# Designing a minibinder against ribosomal protein bL21

A binder at this site has to cover exposed hydrophobic side chains on β-strands while accommodating the charged groups and backbone polar atoms around them. Burying the former is generally rewarding, but burying the latter without a partner is costly. The target is large ribosomal subunit protein bL21 from Ruthia magnifica subsp. Calyptogena magnifica. All structures and binding outcomes here are computed, and none comes from an assay.

Target sequence: MYAVIKTGGQQFRVEQGTTLKIEKLEIESGKKVTFKEVLMVADGDNVRVGTPFVPKVTVEAKIISQGKEKKVHILKFRRRKHSMKQQGHRQLFTEIEIVKIKA

Starting binder: GEHVFHAKTAEEFLIELVRFRTAALESGKYKEEYIQSYLENLLEAAEKKVSKRDVRVVRKVAKQIWKIYEKKIKKQNQ

A model of the two together, with the target as the first chain:
Amino acid sequence: MYAVIKTGGQQFRVEQGTTLKIEKLEIESGKKVTFKEVLMVADGDNVRVGTPFVPKVTVEAKIISQGKEKKVHILKFRRRKHSMKQQGHRQLFTEIEIVKIKA
Amino acid sequence: GEHVFHAKTAEEFLIELVRFRTAALESGKYKEEYIQSYLENLLEAAEKKVSKRDVRVVRKVAKQIWKIYEKKIKKQNQ
Repeated sequence: MYAVIKTGGQQFRVEQGTTLKIEKLEIESGKKVTFKEVLMVADGDNVRVGTPFVPKVTVEAKIISQGKEKKVHILKFRRRKHSMKQQGHRQLFTEIEIVKIKA
Repeated sequence: GEHVFHAKTAEEFLIELVRFRTAALESGKYKEEYIQSYLENLLEAAEKKVSKRDVRVVRKVAKQIWKIYEKKIKKQNQ
């Protein structure tokens, strides 16, 4: 059984035990979160698709951690010669573990 | 227009359908011909890549999506 959830403007394919990084949620590590915006749930050939959300379906998850993505080195050349500058860009994320799909 | 589908499994086709439905609902700018062409091309690709049983599942979902937008598009074009 798997589901597609919508969170942070993105869609994620999930099943029980899946760990994933999503757009940051302001929830402490170790706490639970429930996703009600479930776009699809599939159990073998039995597929339920929402309009846009499947009624009476939720996905429970546990907050594992709060973090930042590793820096991505962006090489910049200044107009003046002989200068290189590296800049890091980070995005905030929440790591979650899918505990249960309640379908 | 032409549609390129990278999906190779029934699951991937279903996820693509859900992404398309979500984009169409949020945009509100998709024309009937475009939605029809997209769904037809997706089903054609699925028929070449997955089993007939799996195609039936994908087709069922595609029909549900079509019903949603058929009603919405006809209302907008009246």

The 78-residue binder meets the target through its first and third helices. Each mutant is built on the best design so far, the incumbent, and compared with it.

## The polar edge and the valine patch

The first mutant has asparagine in place of the binder's Thr22, a first-helix residue that only grazes target Gln11 and Leu39. The change is predicted to be strongly unfavorable for binding. No reliable bound arrangement emerges, and so light a contact does not explain the loss. Asparagine may suit this stretch of helix poorly.

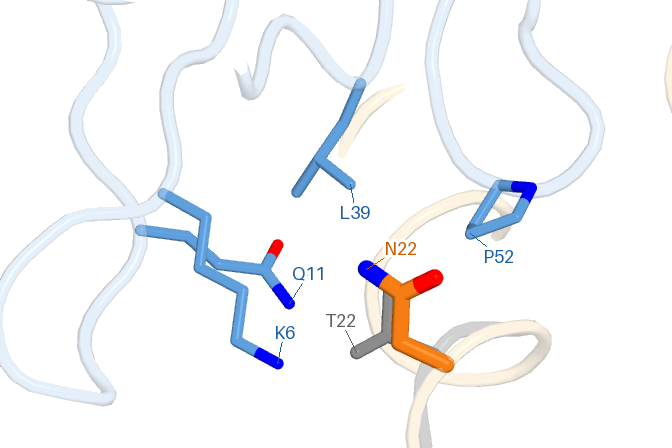
Asparagine in place of Thr22, overlaid on the incumbent's pose near target Lys6, Gln11, Leu39 and Pro52, with the old side chain gray, the new one orange and target residues blue. The close-ups each come from a single predicted structure, whose polar contacts are dashed; the text goes by what most predictions agree on, which may be fewer bonds.

One turn along, arginine replaces the binder's Glu26, which forms a salt bridge with target Lys6. The predicted classification is strongly affinity-reducing. The binder's placement becomes uncertain, probably because an attractive charge pair turns into a repulsive one.

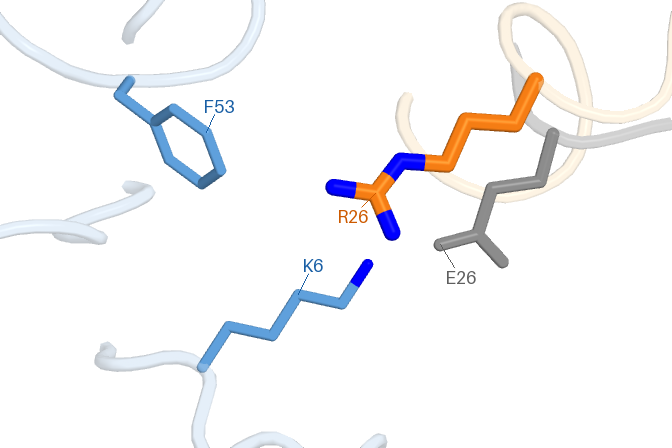
Arginine in place of Glu26, overlaid on the incumbent's pose with target Lys6 and Phe53.

On the third helix, threonine takes the place of the binder's Val61, which rests against target Val47 and Val49. Compared with the incumbent, this produces much looser modelled binding, with no dependable docking position. Threonine has nearly the shape of valine but exchanges a methyl for a hydroxyl, so the likely cost is a polar group in a greasy contact.

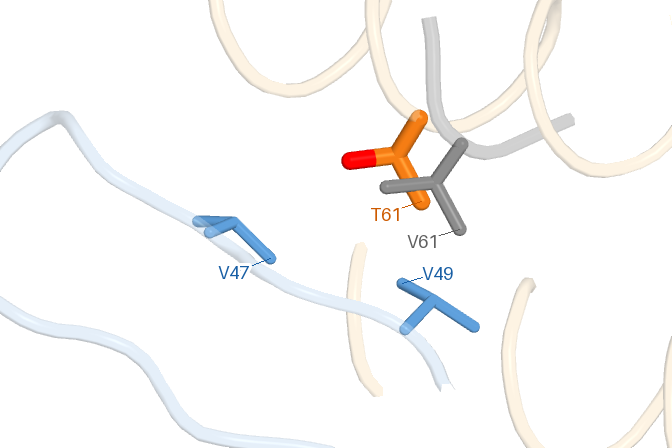
Threonine in place of Val61, with target Val47 and Val49.

The next mutant has lysine in place of the binder's Glu26, the partner of target Lys6. Lysine is predicted to be highly unfavorable, and the complex is left unresolved. Two different positive side chains give the same result, which points to charge more than shape.

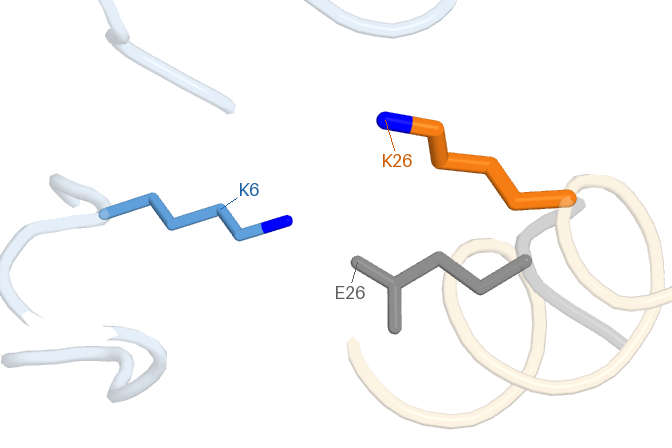
Lysine in place of Glu26, overlaid on the incumbent's pose with target Lys6.

## The face of the first helix

Methionine replaces the binder's Leu14, which touches target Met40 and Val47, and proline replaces Val18, which touches Leu39 and Met40. The pair is classed as sharply affinity-reducing in the prediction, with no trustworthy placement. Proline is the natural suspect because it interrupts helical hydrogen bonding, but the two effects are not separated.

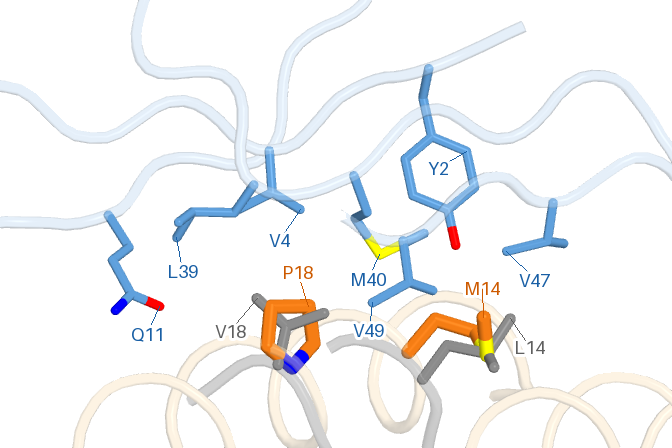
Proline in place of Val18 and methionine in place of Leu14, with target residues including Leu39, Met40, Val47 and Val49.

Another mutant puts proline in place of the binder's Leu14, phenylalanine in place of Arg19, valine in place of Arg21 and valine in place of Ile65. Leu14 lies against target Met40 and Val47, Arg19 brushes Gln11, and Arg21 hydrogen-bonds to the backbone of Leu39 and Gly50. Ile65 has no regular target partner.

Together they produce far looser predicted binding than the incumbent, and the binder finds no clear seat. A proline-distorted helix or the loss of hydrogen bonding at position 21 could each account for this.

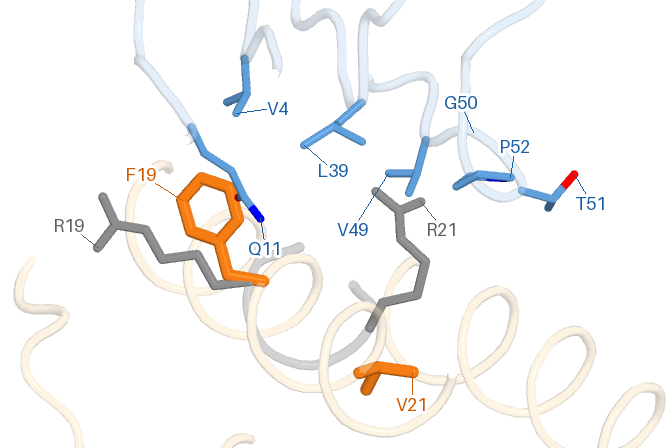
Valine in place of Arg21 and phenylalanine in place of Arg19, overlaid on the incumbent's pose near target Gln11, Leu39, Gly50 and Pro52.

Isoleucine then replaces the binder's Arg19, at the fringe of target Gln11, while alanine replaces Leu25, which leans on Pro52. The combination is predicted to be very unfavorable, leaving the bound geometry undefined. Alanine may be too short to cover the proline ring, though the change at position 19 could also contribute.

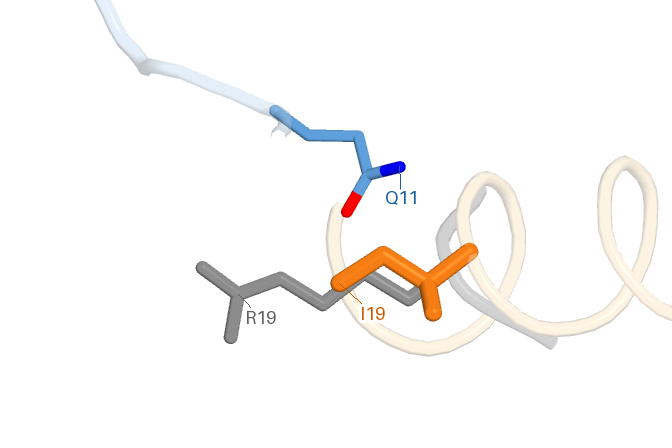
Isoleucine in place of Arg19, with target Gln11.

## The third helix and the Asp45 loop

Serine takes the place of the binder's Gln64, which makes only glancing contact with target Val49. The predicted classification is heavily affinity-reducing, and no convincing complex forms. The starting contact does not explain so large an effect, although serine's shorter reach and weaker helix preference may matter.

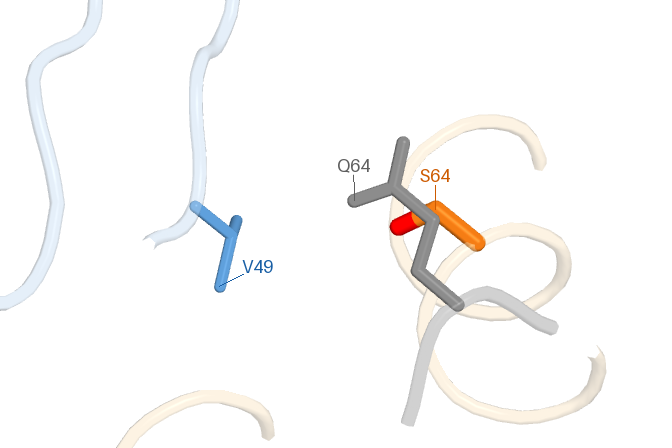
Serine in place of Gln64, with target Val49.

The following mutant has methionine in place of the binder's Ala24, serine in place of Lys48, arginine in place of Lys60 and glutamate in place of Lys72. None of the original residues touches the target consistently. Compared with the incumbent, the set produces tighter predicted binding, and all four changes are carried forward.

Arg60 now hydrogen-bonds to the backbone of target Asp45, while the other three still lack a regular partner. Arginine's broad guanidinium group may reach this loop more readily than lysine's amine. That is a plausible source of the gain, but effects of the other changes on the binder's fold or charge cannot be excluded.

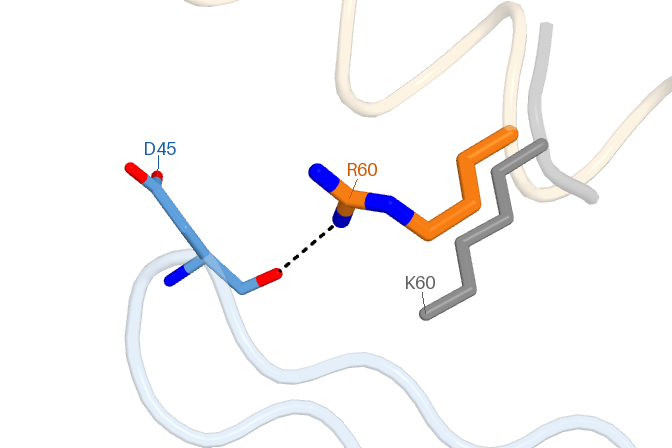
Arginine in place of Lys60, with target Asp45.

## Contacts along the strands, from Tyr2 to Val49

Isoleucine replaces the binder's Leu14, tryptophan replaces Ile15, methionine replaces Arg21 and glycine replaces Arg60. In the incumbent, Leu14 touches target Met40 and Ile15 lies along Arg13. Arg21 rests on Pro52 and hydrogen-bonds to the backbone of Leu39, Gly50 and Pro52, while Arg60 bonds to the Asp45 backbone.

This set is predicted to be severely unfavorable, and the binder cannot be placed with assurance. Methionine and glycine cannot supply the side-chain hydrogen bonds they displace, and tryptophan may crowd Arg13. No single change can be assigned the loss.

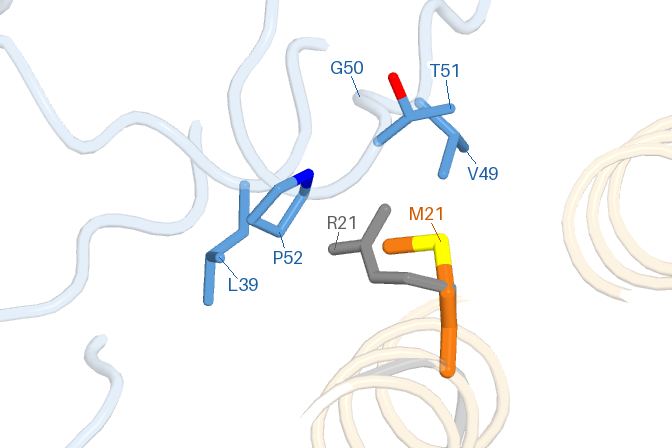
Methionine in place of Arg21, overlaid on the incumbent's pose near target Leu39, Val49, Gly50 and Pro52.

Next, proline stands in for the binder's Glu11, which touches target Tyr2 and forms a salt bridge with Arg13, and tyrosine stands in for Arg19, which skims Gln11. The prediction classes this mutant as strongly affinity-reducing, with no settled binding mode. Losing the salt bridge is a reasonable explanation, but helix strain or the tyrosine may share responsibility.

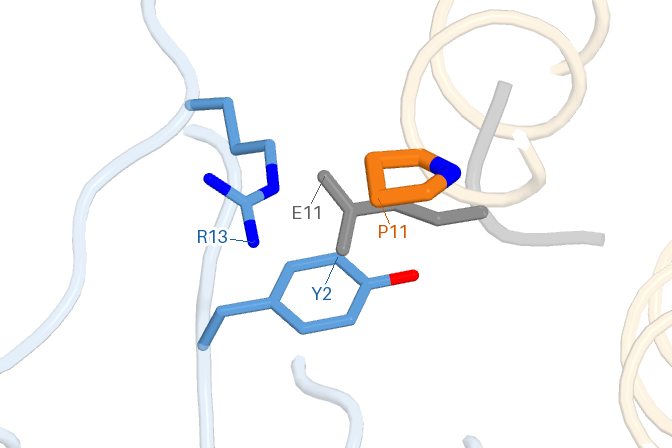
Proline in place of Glu11, with target Tyr2 and Arg13.

Glycine replaces the binder's Glu2, a loop residue with no lasting target contact, and isoleucine replaces Leu14, which touches target Met40. Compared with the incumbent, the pair produces tighter modelled binding, and both changes are kept.

Ile14 now meets target Val47 instead of Met40, and Gly2 remains without a partner. Elsewhere, binder Arg21 gains contact with Val49, and Gln64 forms hydrogen bonds to the backbone of Val47 and Val49. Binder Val18 loses Leu39, and Val61 loses Val49. The branched isoleucine may reseat the helices slightly, although its effect is not isolated from the glycine's. Its presence in the earlier mutant with Trp15 evidently says little about its own merit.

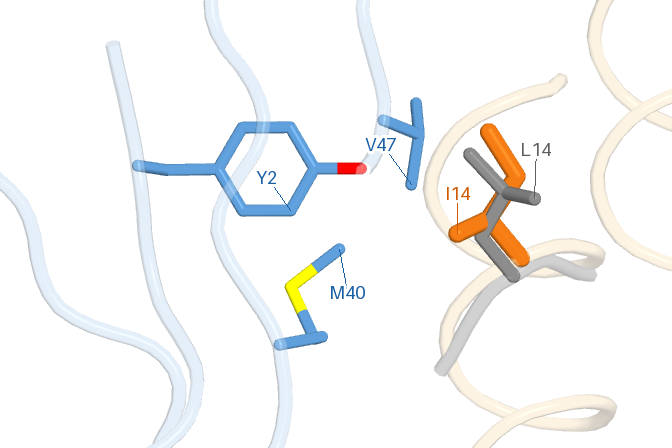
Isoleucine in place of Leu14, with target Tyr2, Met40 and Val47.

## The loops and strand from Asp45 to Pro52

This mutant carries alanine in place of the binder's Glu11, glutamine in place of Leu25, aspartate in place of Arg53 and leucine in place of Val57. Glu11 touches target Tyr2 and pairs with Arg13, and Leu25 covers Thr51 and Pro52. In the incumbent, Arg53 forms a salt bridge with Asp45, which Val57 also touches.

The changes are predicted to be deeply unfavorable, and the docking becomes ambiguous. They remove salt bridges, put a like charge near Asp45 and make a hydrophobic contact polar, any of which might be costly.

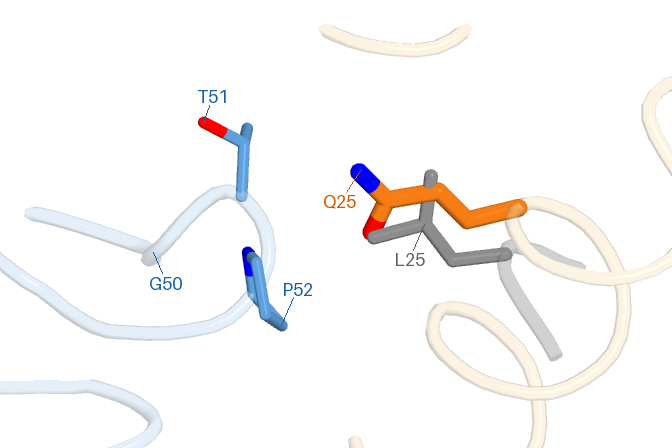
Glutamine in place of Leu25, with target Gly50, Thr51 and Pro52.

Along the binder's third helix, glycine replaces Arg53 and alanine replaces Val57, both partners of target Asp45. Leucine replaces Val61, which touches Val47, and histidine replaces Gln64, which bonds to the Val47 and Val49 backbone. The predicted classification is strongly affinity-reducing, with no credible bound structure. The smaller residues may abandon Asp45 while the larger ones fit the strand poorly, but these effects cannot be untangled.

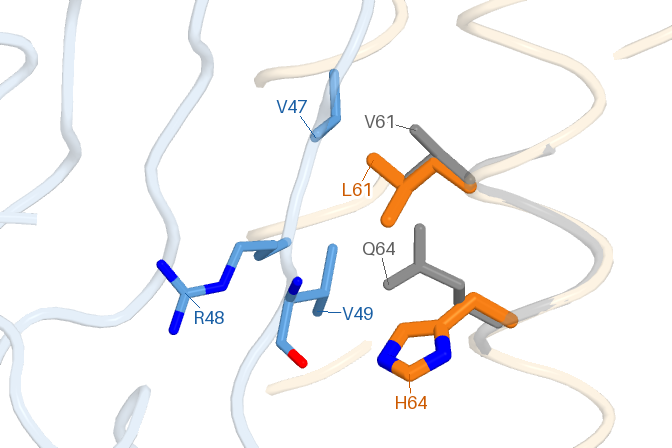
Histidine in place of Gln64 and leucine in place of Val61, overlaid on the incumbent's pose with target Val47, Arg48 and Val49.

Valine alone now replaces the binder's Gln64, the hydrogen-bonding partner of the target's Val47 and Val49 backbone. Compared with the incumbent, it produces far looser predicted binding, and the binder's position is uncertain. Glutamine's amide can both donate and accept hydrogen bonds along an exposed strand, which valine cannot. Taken with the serine and histidine mutants, this suggests that reach and geometry matter as well as polarity.

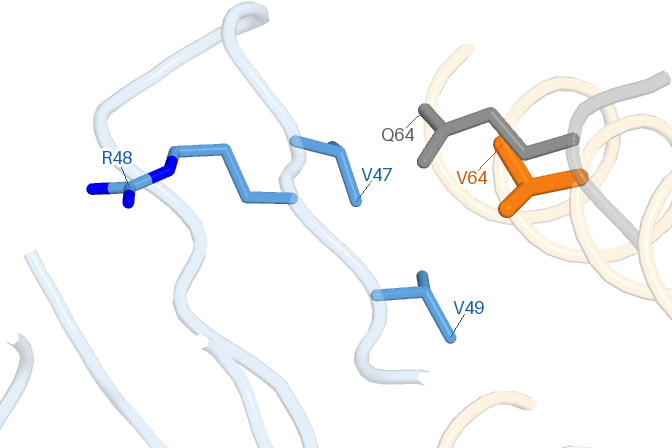
Valine in place of Gln64, with target Val47, Arg48 and Val49.

Asparagine takes the place of the binder's Arg21, which touches target Val49 and Pro52 and hydrogen-bonds to the backbone of Leu39 and Gly50. The change is predicted to be favorable for binding, and it joins the incumbent.

Asn21 keeps the Val49 contact and the Gly50 hydrogen bond, gives up Leu39 and Pro52, and binder Val18 regains Leu39. A compact amide may satisfy the backbone without burying a long, charged side chain. The valine and methionine tried here lack that bonding ability, though both came with other changes.

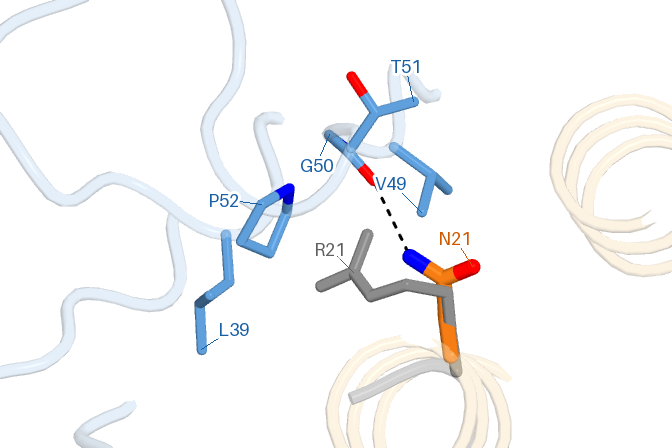
Asparagine in place of Arg21, with target Leu39, Val49, Gly50, Thr51 and Pro52.

## The flanks at Arg13 and Pro52

Tryptophan replaces the binder's Glu11, the partner of target Tyr2 and Arg13, and glutamate replaces Leu25, which lies over Thr51 and Pro52. The predicted classification is severely affinity-reducing, and no reliable complex is found. The likely costs are a lost salt bridge and a charge against the proline ring. Every replacement at either position accompanies a large predicted loss, but none is tested alone.

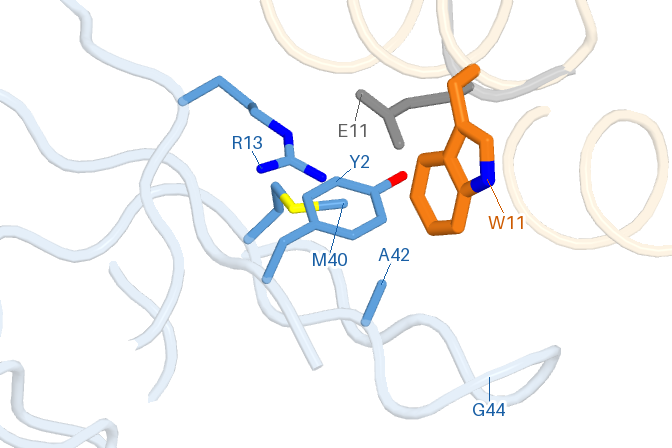
Tryptophan in place of Glu11, overlaid on the incumbent's pose with target Tyr2, Arg13 and Met40.

## What the target asks of a binder

The best design overall is the Asn21 mutant, which also carries Gly2, Ile14, Met24, Ser48, Arg60 and Glu72. Its predicted binding is far better than the starting design's, and its interface is modelled with confidence.

Final binder: GGHVFHAKTAEEFIIELVRFNTAMLESGKYKEEYIQSYLENLLEAAESKVSKRDVRVVRRVAKQIWKIYEKEIKKQNQ

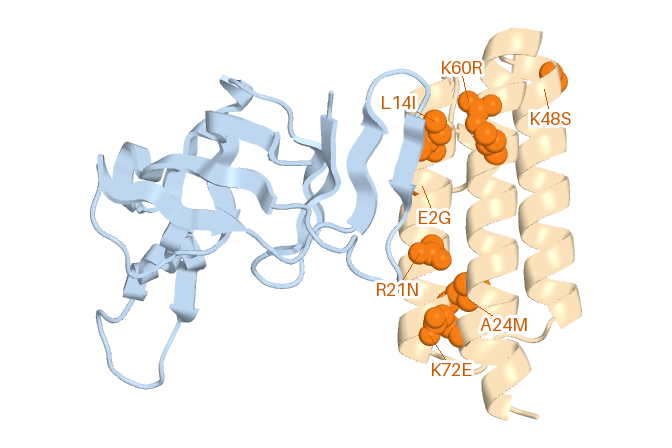
The final complex, with the target pale blue, the binder pale orange and side chains that differ from the start as orange spheres.

The predictions favor an aliphatic center. Binder Ile14 and Val61 meet target Val47, Val18 covers Leu39 and Met40, Leu25 covers Thr51 and Pro52, and Ile68 touches Val49 and Thr51. Binder Ile15, Val57 and Glu72 extend the contact to Arg13, Asp45 and Thr51, respectively.

They also favor side chains that hydrogen-bond to the target's backbone: Asn21 to Gly50, Gln64 to Val47 and Val49, and Arg60 to Asp45. Around these, complementary charges pair binder Glu11 with Arg13, Glu26 with Lys6 and Arg53 with Asp45.

The clearest things to avoid, each from a single change, are a positive charge at binder position 26, threonine at 61, serine or valine at 64, and asparagine at 22. With less certainty, because the changes come in groups, the predictions also disfavor proline in the first helix, small or polar residues at 25, and removal of the charges at 11 and 53.